# Fitting a nanobody to a Sphingobacteriaceae peptidase M60 domain-containing protein

One lysine in this site offers a binder two kinds of chemistry: a hydrocarbon stem for nonpolar side chains to lean on, and a charged tip for an acid to pair with. It sits on a mostly helical face of the target, a peptidase M60 domain-containing protein from Sphingobacteriaceae.

Target sequence, possibly a single domain: MTANNSWPKLTTYFQKNIADRNFNLGDNDLKMIMFHQLWLGFGDDFYIKLSKTTRENRPAVSTDAEKMRYFMLSACQIAQKDLSDFFRKWGFKVDESVYTAIADLNLPAPMQDLTTLRD

Starting nanobody: QLQLVESGGGLVQAGGSMRLSCAASGSVRNFIYGWHRQAPGKQRELVAAIFHTLKEYDDSVKGRFTISRDNTKNTVYLQMNSLKVEDTAVYYCARLEFFVGEADYWGQGTQVTVSS

Folding the sequences together gives this model.
């Protein structure tokens, strides 16, 4: 995937303090950079598994908050990594219980800071 | 407001081929697009999805259907080969959200009818 014109948006967004970032309100181009960084870190296999698992599980989620919680937990489980730092740096605005649930998975942190990945 | 317009449907004999197009009024490069179908009396089901180079297919169409896109024309395609009568349905283009893969935008659909 070519990350042609979106990287300047990331630079601008990451100039904000973490507390001032709000991923939930970002435009789609900015949001896609987050998904692209997960692809850079974990490859095609990550998204193939996530998509297949979601379709098979048919999660009973309807609100944006429920969908985000499902995604965040599923991403950690599929990658077998604690992605809390990545999500916090991106400014995911979710109930803190989501981060507690991730911690309860007892997974290692990624070996690299995925927010620094670029291509 | 994103608009999706499907075209290319019609009547085709079993064993034949057909290509569907989905013209988007916005970029397709950084989004998930899916083709869904709805046969008479059945629920709408995902047939194929594309995100960048990743392509996924329902088991019923693997090896027969190919999803692709042209980012410069903002168009998503579904090439359907070796068509069967059970492929008869209204085919819909959709843009899917990333968290759970639900469609947030739908086209109006294009009818595909496969005759024996």
């Amino acid at each position: 995937m070519t990350a042609n014109n979106s990287w300047p948006k990331l630079t601008t967004y990451f100039q904000k303090n973490i507390a001032d970032r709000n991923f939930n309100l970002g435009d789609n181009d900015l949001k896609m950079i987050m998904f692209h960084q997960l692809w850079l870190g974990f490859g095609d296999d990550f998204y193939i598994k996530l998509s297949k698992t979601t379709r098979e599980n048919r999660p009973a989620v309807s609100t944006d908050a429920e969908k985000m919680r499902y995604f965040m937990l599923s991403a950690c489980q599929i990658a077998q990594k604690d992605l809390s730092d990545f999500f916090r740096k991106w400014g995911f605005k979710v109930d803190e219980s989501v981060y507690t649930a991730i911690a309860d998975l007892n997974l290692p942190a990624p070996m690299q800071d995925l927010t620094t990945l670029r291509d | 407001q994103l608009q999706l317009v499907e075209s290319g449907g019609g009547l085709v004999q079993a064993g034949g081929s057909m290509r569907l197009s989905c013209a988007a009024s916005g970029s397709v490069r950084n989004f998930i697009y899916g083709w869904h179908r709805q046969a008479p009396g059945k629920q709408r089901e995902l047939v194929a999805a594309i995100f960048h180079t990743l392509k996924e297919y329902d088991d019923s169409v693997k090896g027969r259907f190919t999803i692709s896109r042209d980012n410069t024309k903002n168009t998503v395609y579904l090439q359907m080969n070796s068509l069967k009568v059970e492929d008869t349905a209204v085919y819909y283009c959709a843009r899917l959200e990333f968290f759970v893969g639900e469609a947030d935008y739908w086209g109006q659909g294009t009818q595909v009818t496969v005759s024996s």

All structures and outcomes here are computed, and none is measured. Numbering is sequential along each chain and follows no antibody scheme. Each variant is compared with its parent, the best design so far.

Initially, the binder's CDR3 loop meets that lysine, K67, and nearby hydrophobic residues. CDR2 reaches the target helix spanning D44 to R55, while CDR1 rests on target N28 and M32.

## 1. F51R, T53V and F98N

In CDR2, F51 lies against target M32 and T53 grazes D44. In CDR3, F98 rests on target F35. Predicted affinity falls far below the parent's.

No reliable pose emerges. Replacing both rings with polar groups plausibly strips cover from a hydrophobic patch, though no single change can be blamed. The starting design remains the parent.

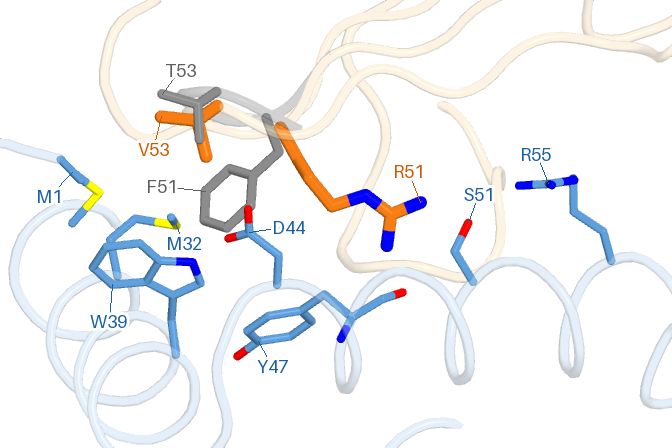
F51R and T53V laid onto the parent's pose, with old side chains gray, new ones orange, and target residues including M32, D44 and Y47 blue. Dashes in these pictures mark polar contacts in a single prediction; a bond that most other predictions lack is treated as absent in the text.

## 2. R29F

R29 in CDR1 only brushes T2 in the target's N-terminal loop. Replacing it with phenylalanine gives what is predicted to be a worse binder.

The variant cannot be placed with confidence, and so faint an original contact does not explain the loss. A rigid ring may be awkward at this edge. R29 stays.

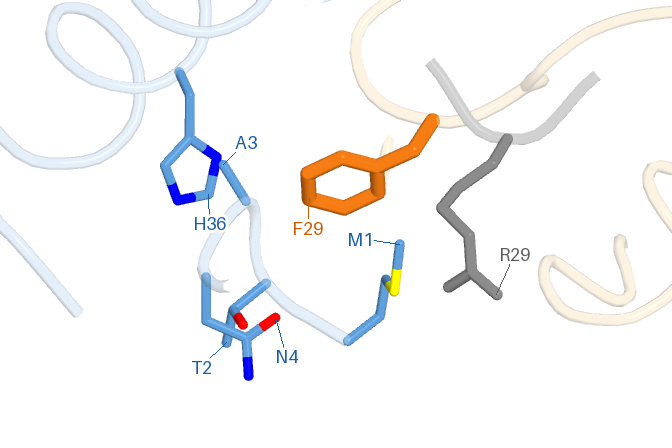
R29F beside target M1, T2, A3, N4 and H36.

## 3. L54W

L54 in CDR2 sits against target D44, Y47 and I48. With tryptophan here, the binder is expected to bind more tightly.

W54 keeps those neighbours and extends to target S51, while binder F99 gains contact with target F92. The broader ring probably helps by covering more of the helix. L54W is carried forward.

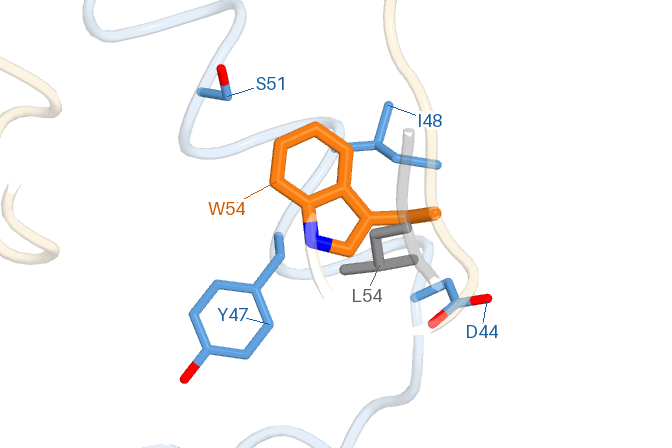
L54W with target D44, Y47, I48 and S51.

## 4. F51L, F98L and F99N

In this parent, CDR2's F51 touches target Y47. In CDR3, F98 covers target M32 and F35, and F99 nestles among target F35, K67, M68, F71 and F92. For this variant, we'd expect binding to be much weaker than the parent's.

The bound arrangement is uncertain. Small, polar asparagine seems a poor match for the oily surroundings of F99, but either leucine could also contribute. None of the changes is kept.

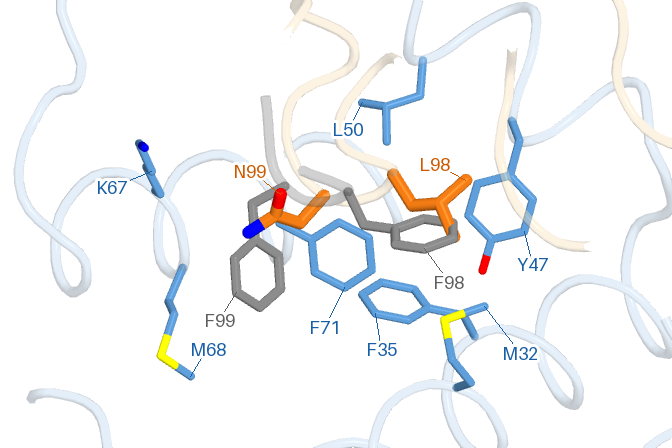
F99N and F98L near target M32, F35, K67, M68 and F71.

## 5. F51L, H52F and W54L

These changes all fall in CDR2, where F51 meets target Y47, H52 skims H36, and W54 lies along D44, Y47, I48 and S51. Versus the parent, the variant is predicted to be the stronger binder.

F52 now presses against target M1, M32, F35 and H36. L51 retains target Y47, and L54 gives up target S51. Binder N30 also gains a backbone hydrogen bond to target N28. The added nonpolar contact at position 52 is a plausible cause, although it is not tested alone. This variant becomes the parent.

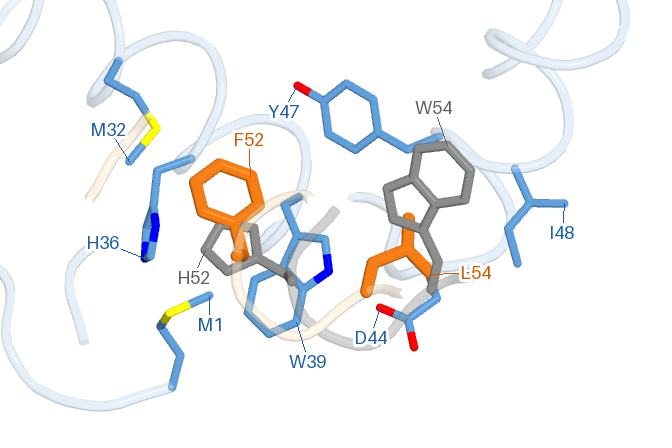
W54L and H52F with target M1, M32, H36, D44, Y47 and I48.

## 6. N30S, E56Y and F98W

Besides its backbone bond to target N28, N30 in CDR1 touches target M32. E56 in CDR2 hydrogen-bonds to target S51 and forms a salt bridge with R55, and F98 covers target M32 and F35. Modelled affinity is sharply diminished.

No dependable complex is found. Tyrosine cannot replace the acid's charge, tryptophan may crowd the helix, and serine has less reach than asparagine. Any of these could matter, and the parent stands.

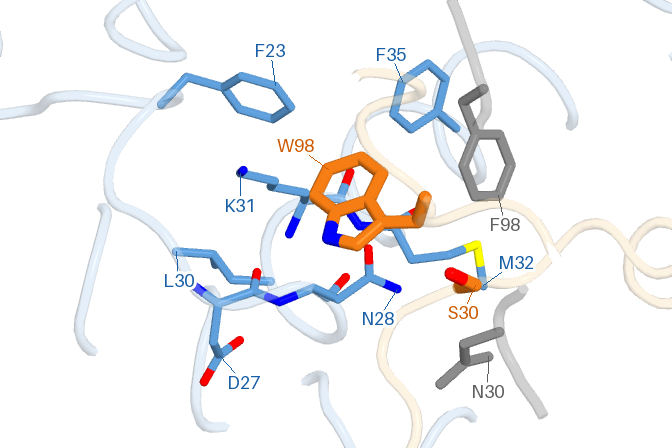
N30S and F98W laid onto the parent's pose, near target N28, K31, M32 and F35.

## 7. F31W and E97Q

F31 in CDR1 leans on target N28, while E97 in CDR3 scarcely reaches target K67. The prediction marks this pair as a much worse binder.

Without a trustworthy pose, the cause stays open. The larger ring may not fit, or neutralizing the acid may weaken attraction to the lysine. Both changes are dropped.

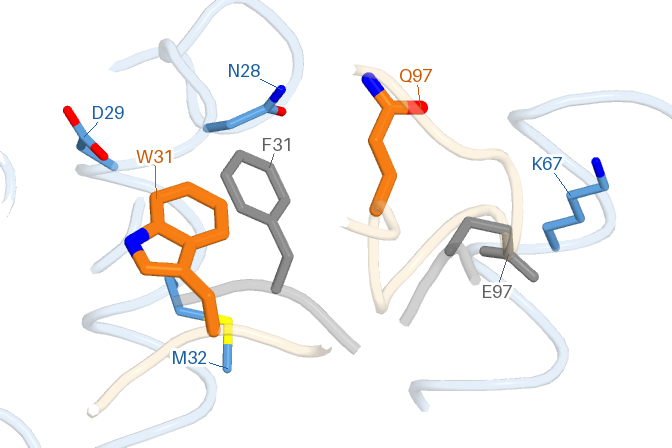
F31W and E97Q with target N28, D29, M32 and K67.

## 8. F31L, L51I and F98I

Each CDR receives an aliphatic replacement. Beforehand, binder F31 contacts target N28, L51 contacts Y47, and F98 contacts M32 and F35. With these changes, the binder is expected to bind far less tightly.

L31 moves to target M32, I51 has no consistent partner, and I98 keeps the old ring's neighbours. Binder F52 picks up target Y47, but N30 loses its backbone bond to target N28 and framework L46 leaves target R55. These scattered losses suggest that shape matters as well as hydrophobicity. The parent is retained.

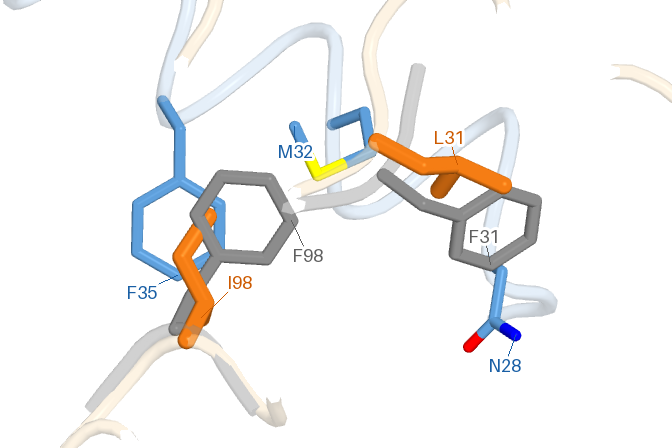
F98I and F31L beside target N28, M32 and F35.

## 9. R29L, F52L and T53K

R29 in CDR1 lightly touches target T2, A3 and N4. In CDR2, F52 lies against target M1, M32, F35 and H36, and T53 grazes W39. For this variant, we'd expect stronger binding than the parent's.

L29 just brushes target A3, L52 keeps only target M32, and K53 finds no steady partner. Binder L51 gains target M32, while L54 loses target I48 and F99 loses target F92. The contacts do not explain the gain, a reminder that touching more residues need not make a design better. All three changes carry forward.

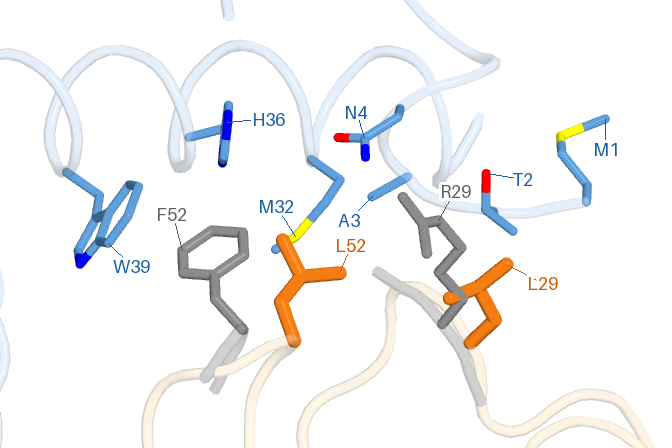
F52L and R29L near target M1, A3, M32, H36 and W39.

## 10. N30D, F98L and F99I

Binder N30 now hydrogen-bonds to target D29 as well as N28, and still touches M32. F98 spans target N28, M32 and F35, and F99 sits among target F23, F35, K67, M68 and F71. Computed affinity drops steeply from the parent's.

No convincing pose results. Aspartate might repel target D29, and the smaller CDR3 side chains might leave gaps where flat rings fitted. The changes are discarded.

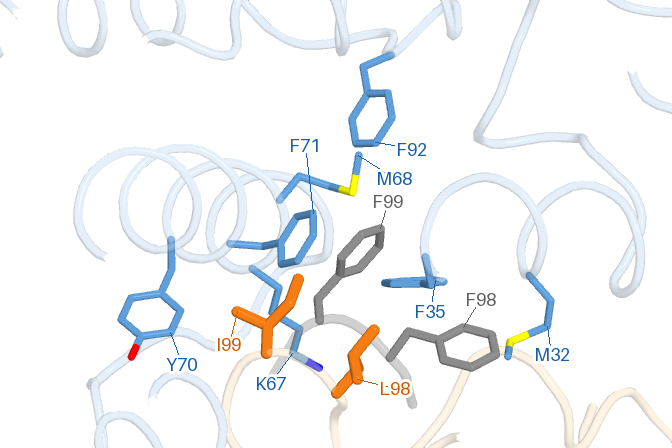
F99I and F98L with target M32, F35, K67, M68 and F71.

## 11. E56Q, F99D and E102W

Binder E56 bonds with target S51 and R55. In CDR3, F99 occupies the hydrophobic patch around target M68 and F71, and E102 forms a salt bridge with target K67. The result is predicted to be a far worse binder.

Its placement is unresolved. The variant removes the acids from both salt bridges and puts a charge where nonpolar residues meet, each a plausible cost. The parent is unchanged.

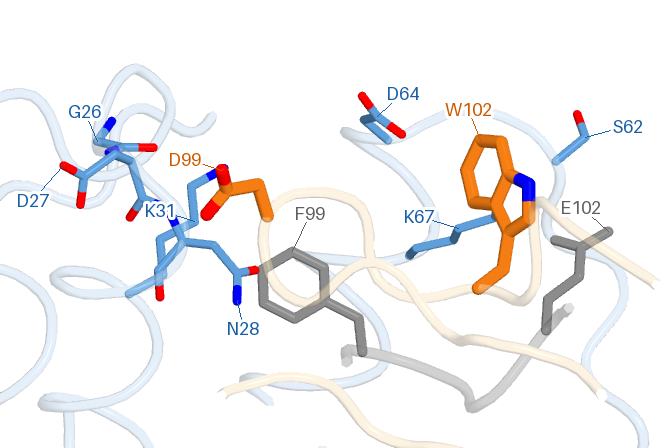
F99D and E102W laid onto the parent's pose, near target N28, K31, D64 and K67.

## 12. L52F, F99G and V100G

L52 in CDR2 touches target M32. F99 fills its hydrophobic patch, and its CDR3 neighbour V100 meets target T54, K67 and Y70. With these changes, the binder is expected to hold on much less tightly.

There is no reliable pose to inspect. Consecutive glycines remove side chains and add flexibility, so they may both empty the patch and loosen the loop. The part played by L52F cannot be separated, and nothing carries forward.

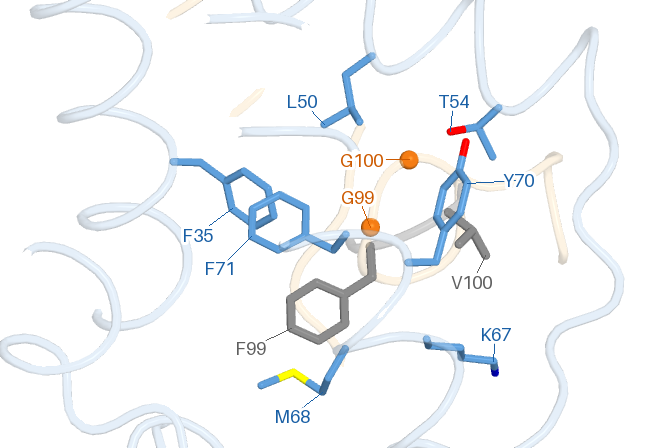
F99G and V100G with target T54, K67, M68, Y70 and F71.

## 13. L54G, E97R and V100N

L54 in CDR2 rests on target D44 and Y47. In CDR3, E97 lies at the fringe of target K67, and V100 touches target T54, K67 and Y70. We'd expect this variant to bind far more weakly than the parent.

It has no well-defined position on the target. Lost nonpolar contact in both loops and a positive charge near the lysine are reasonable suspects. The parent stays.

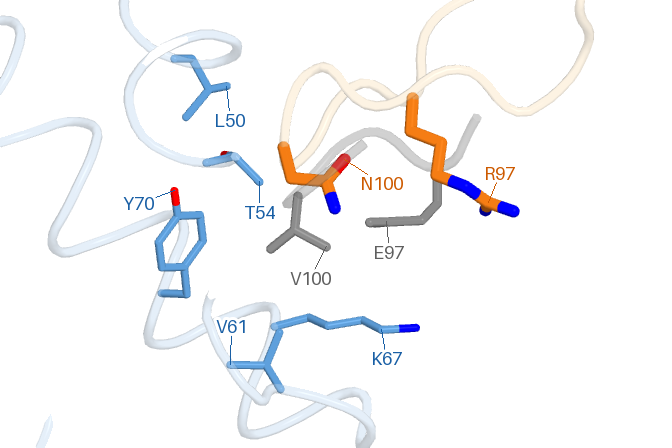
V100N and E97R near target T54, V61, K67 and Y70.

## 14. L29R and F31Y

Both changes are in CDR1, where L29 grazes target A3 and F31 leans on target N28. Versus the parent, this variant is modelled as the stronger binder.

The restored R29 brushes target N5, and Y31 keeps the contact with target N28. These similar contacts offer no clear explanation, though more polar side chains may suit this polar rim. The pair is adopted into the parent.

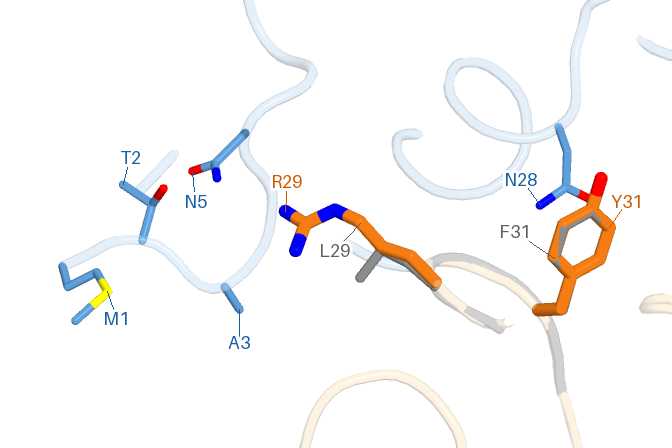
L29R and F31Y beside target A3, N5 and N28.

## 15. N30F, Y31F and F98I

In CDR1, N30 bonds to target N28 and D29 and touches M32, while Y31 rests on target N28. F98 in CDR3 lies across target N28, K31, M32 and F35. Predicted affinity is greatly reduced.

The pose is uncertain. A phenylalanine side chain cannot hydrogen-bond as asparagine does, and branched isoleucine may cover the helix less well than a ring. The changes are set aside.

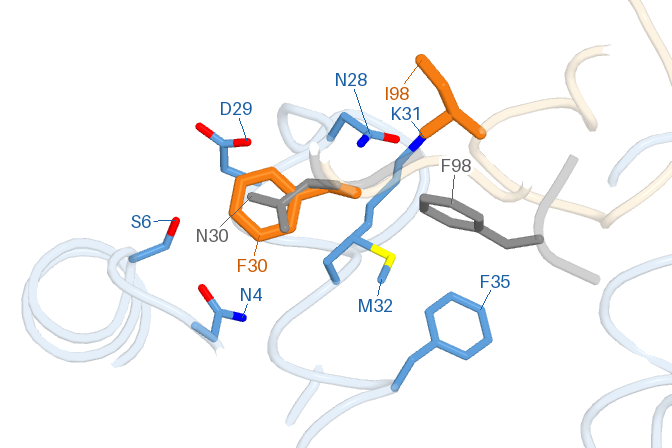
N30F and F98I laid onto the parent's pose, near target N28, D29, K31, M32 and F35.

## 16. E97K

This change reverses the charge of E97 in CDR3, which makes only glancing contact with target K67. The prediction is for a much worse binder.

No credible pose is obtained, but here the loss traces to one change. Repulsion from the target lysine is plausible, as is a disturbed CDR3 shape. Either would fit the predicted losses in variants containing E97Q and E97R, which also remove the acid. E97 is kept.

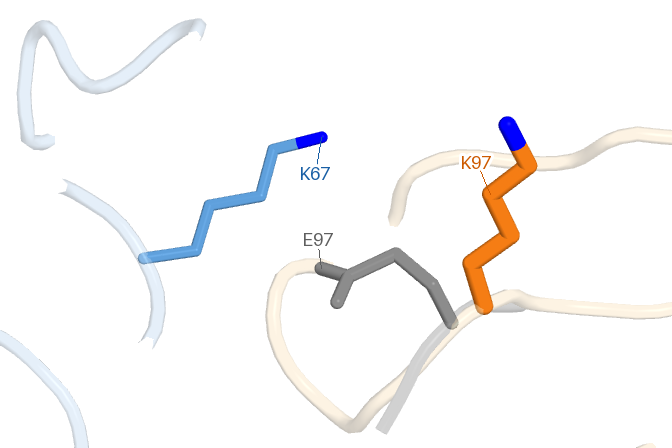
E97K beside target K67.

## 17. R29S, L52F and V100G

R29 in CDR1 skims target N5, L52 in CDR2 contacts target M32, H36 and W39, and V100 in CDR3 meets target T54, V61, K67 and Y70. With these changes, the binder is expected to bind about as tightly as the parent.

The pose shifts. S29 hydrogen-bonds to the backbone of target A3, F52 lies against target H36, W39 and Y47, and G100 hardly reaches target K67. Binder N30 trades its backbone bond to target N28 and its contact with M32 for contact with H36. Binder Y31 leaves target N28 to touch M32 and hydrogen-bond to D29. Gains may offset losses, and the parent keeps its place.

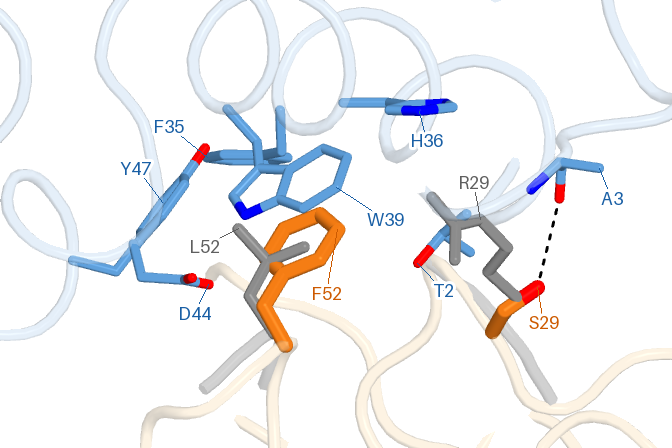
L52F and R29S, with the parent laid onto the new pose, near target A3, H36, W39 and Y47.

## 18. L52F, E56T and F99G

In CDR2, L52 meets target M32, H36 and W39, and E56 bonds with target S51 and R55. F99 in CDR3 sits among target F23, K67, M68 and F71. For this variant, we'd expect much weaker binding than the parent's.

The complex cannot be modelled confidently. Because F52 is tolerated in other variants, losing the F99 ring or the E56 salt bridge is the likelier cause. None of the changes is retained.

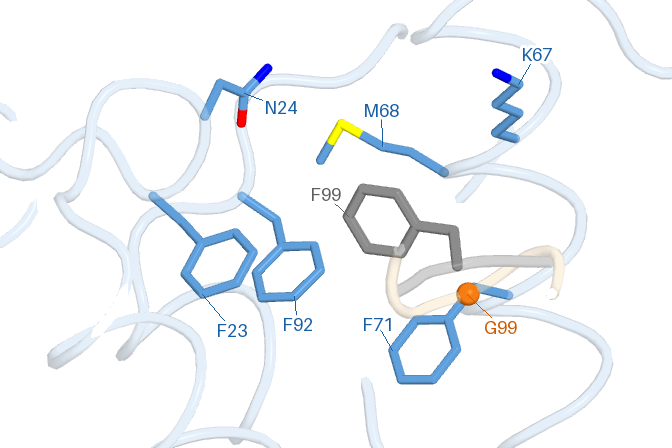
F99G with target F23, K67, M68, F71 and F92.

## 19. F98Y

This change adds a hydroxyl to F98, the CDR3 ring lying across target N28, K31, M32 and F35. Versus the parent, the variant is predicted to be about as good a binder.

Y98 hydrogen-bonds to target N28 and stays against K31 and F35, but loses M32. The new bond may roughly repay the lost nonpolar contact. F98 remains.

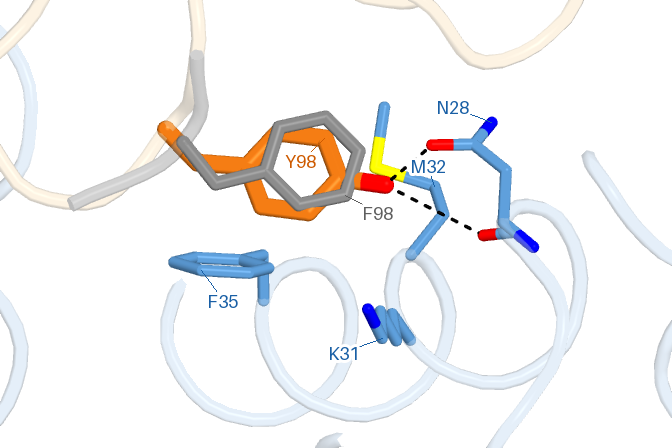
F98Y with target N28, K31, M32 and F35.

## What this target wants from a binder

The best design overall is variant 14, predicted to bind far more strongly than the start. It carries F31Y, F51L, H52L and T53K, with positions 29 and 54 back at their starting residues.

Final nanobody: QLQLVESGGGLVQAGGSMRLSCAASGSVRNYIYGWHRQAPGKQRELVAAILLKLKEYDDSVKGRFTISRDNTKNTVYLQMNSLKVEDTAVYYCARLEFFVGEADYWGQGTQVTVSS

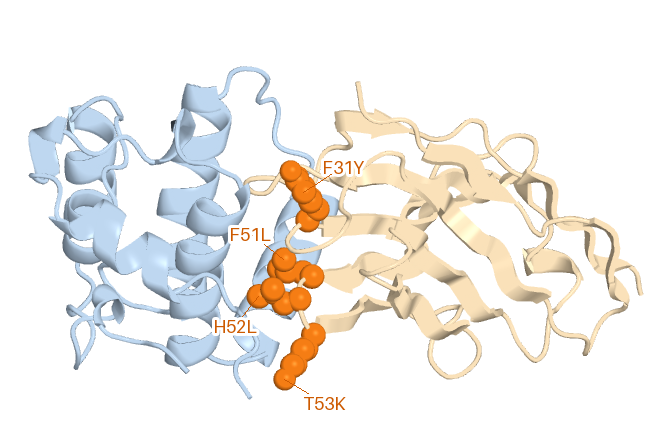
The whole final complex, with the target pale blue, the binder pale orange, and side chains that differ from the start as orange spheres.

The predictions favor an aromatic CDR3 flanked by acids. Binder position 98 suits phenylalanine or tyrosine against target K31 and F35, while F99 fills the patch formed by target F23, K67, M68 and F71. Binder E102 pairs with target K67, and E97 matters despite its faint contact. V100 adds nonpolar cover, although one shifted pose manages without it.

In CDR2, they favor leucines at 51, 52 and 54 over target M32, W39 and Y47, with room for a ring at 52 or 54 in some backgrounds. Binder K53 ends up against target A3 and W39, and E56 supplies an acid for target S51 and R55. In CDR1, the preferred design places hydrogen-bonding N30 and aromatic Y31 beside target N28.

The predictions argue most directly against lysine at binder position 97 and phenylalanine at 29, each tested alone. They also disfavor variants that lose the ring at 98 or 99, the acid at 56 or the asparagine at 30, though those changes always come with others and their individual costs remain uncertain.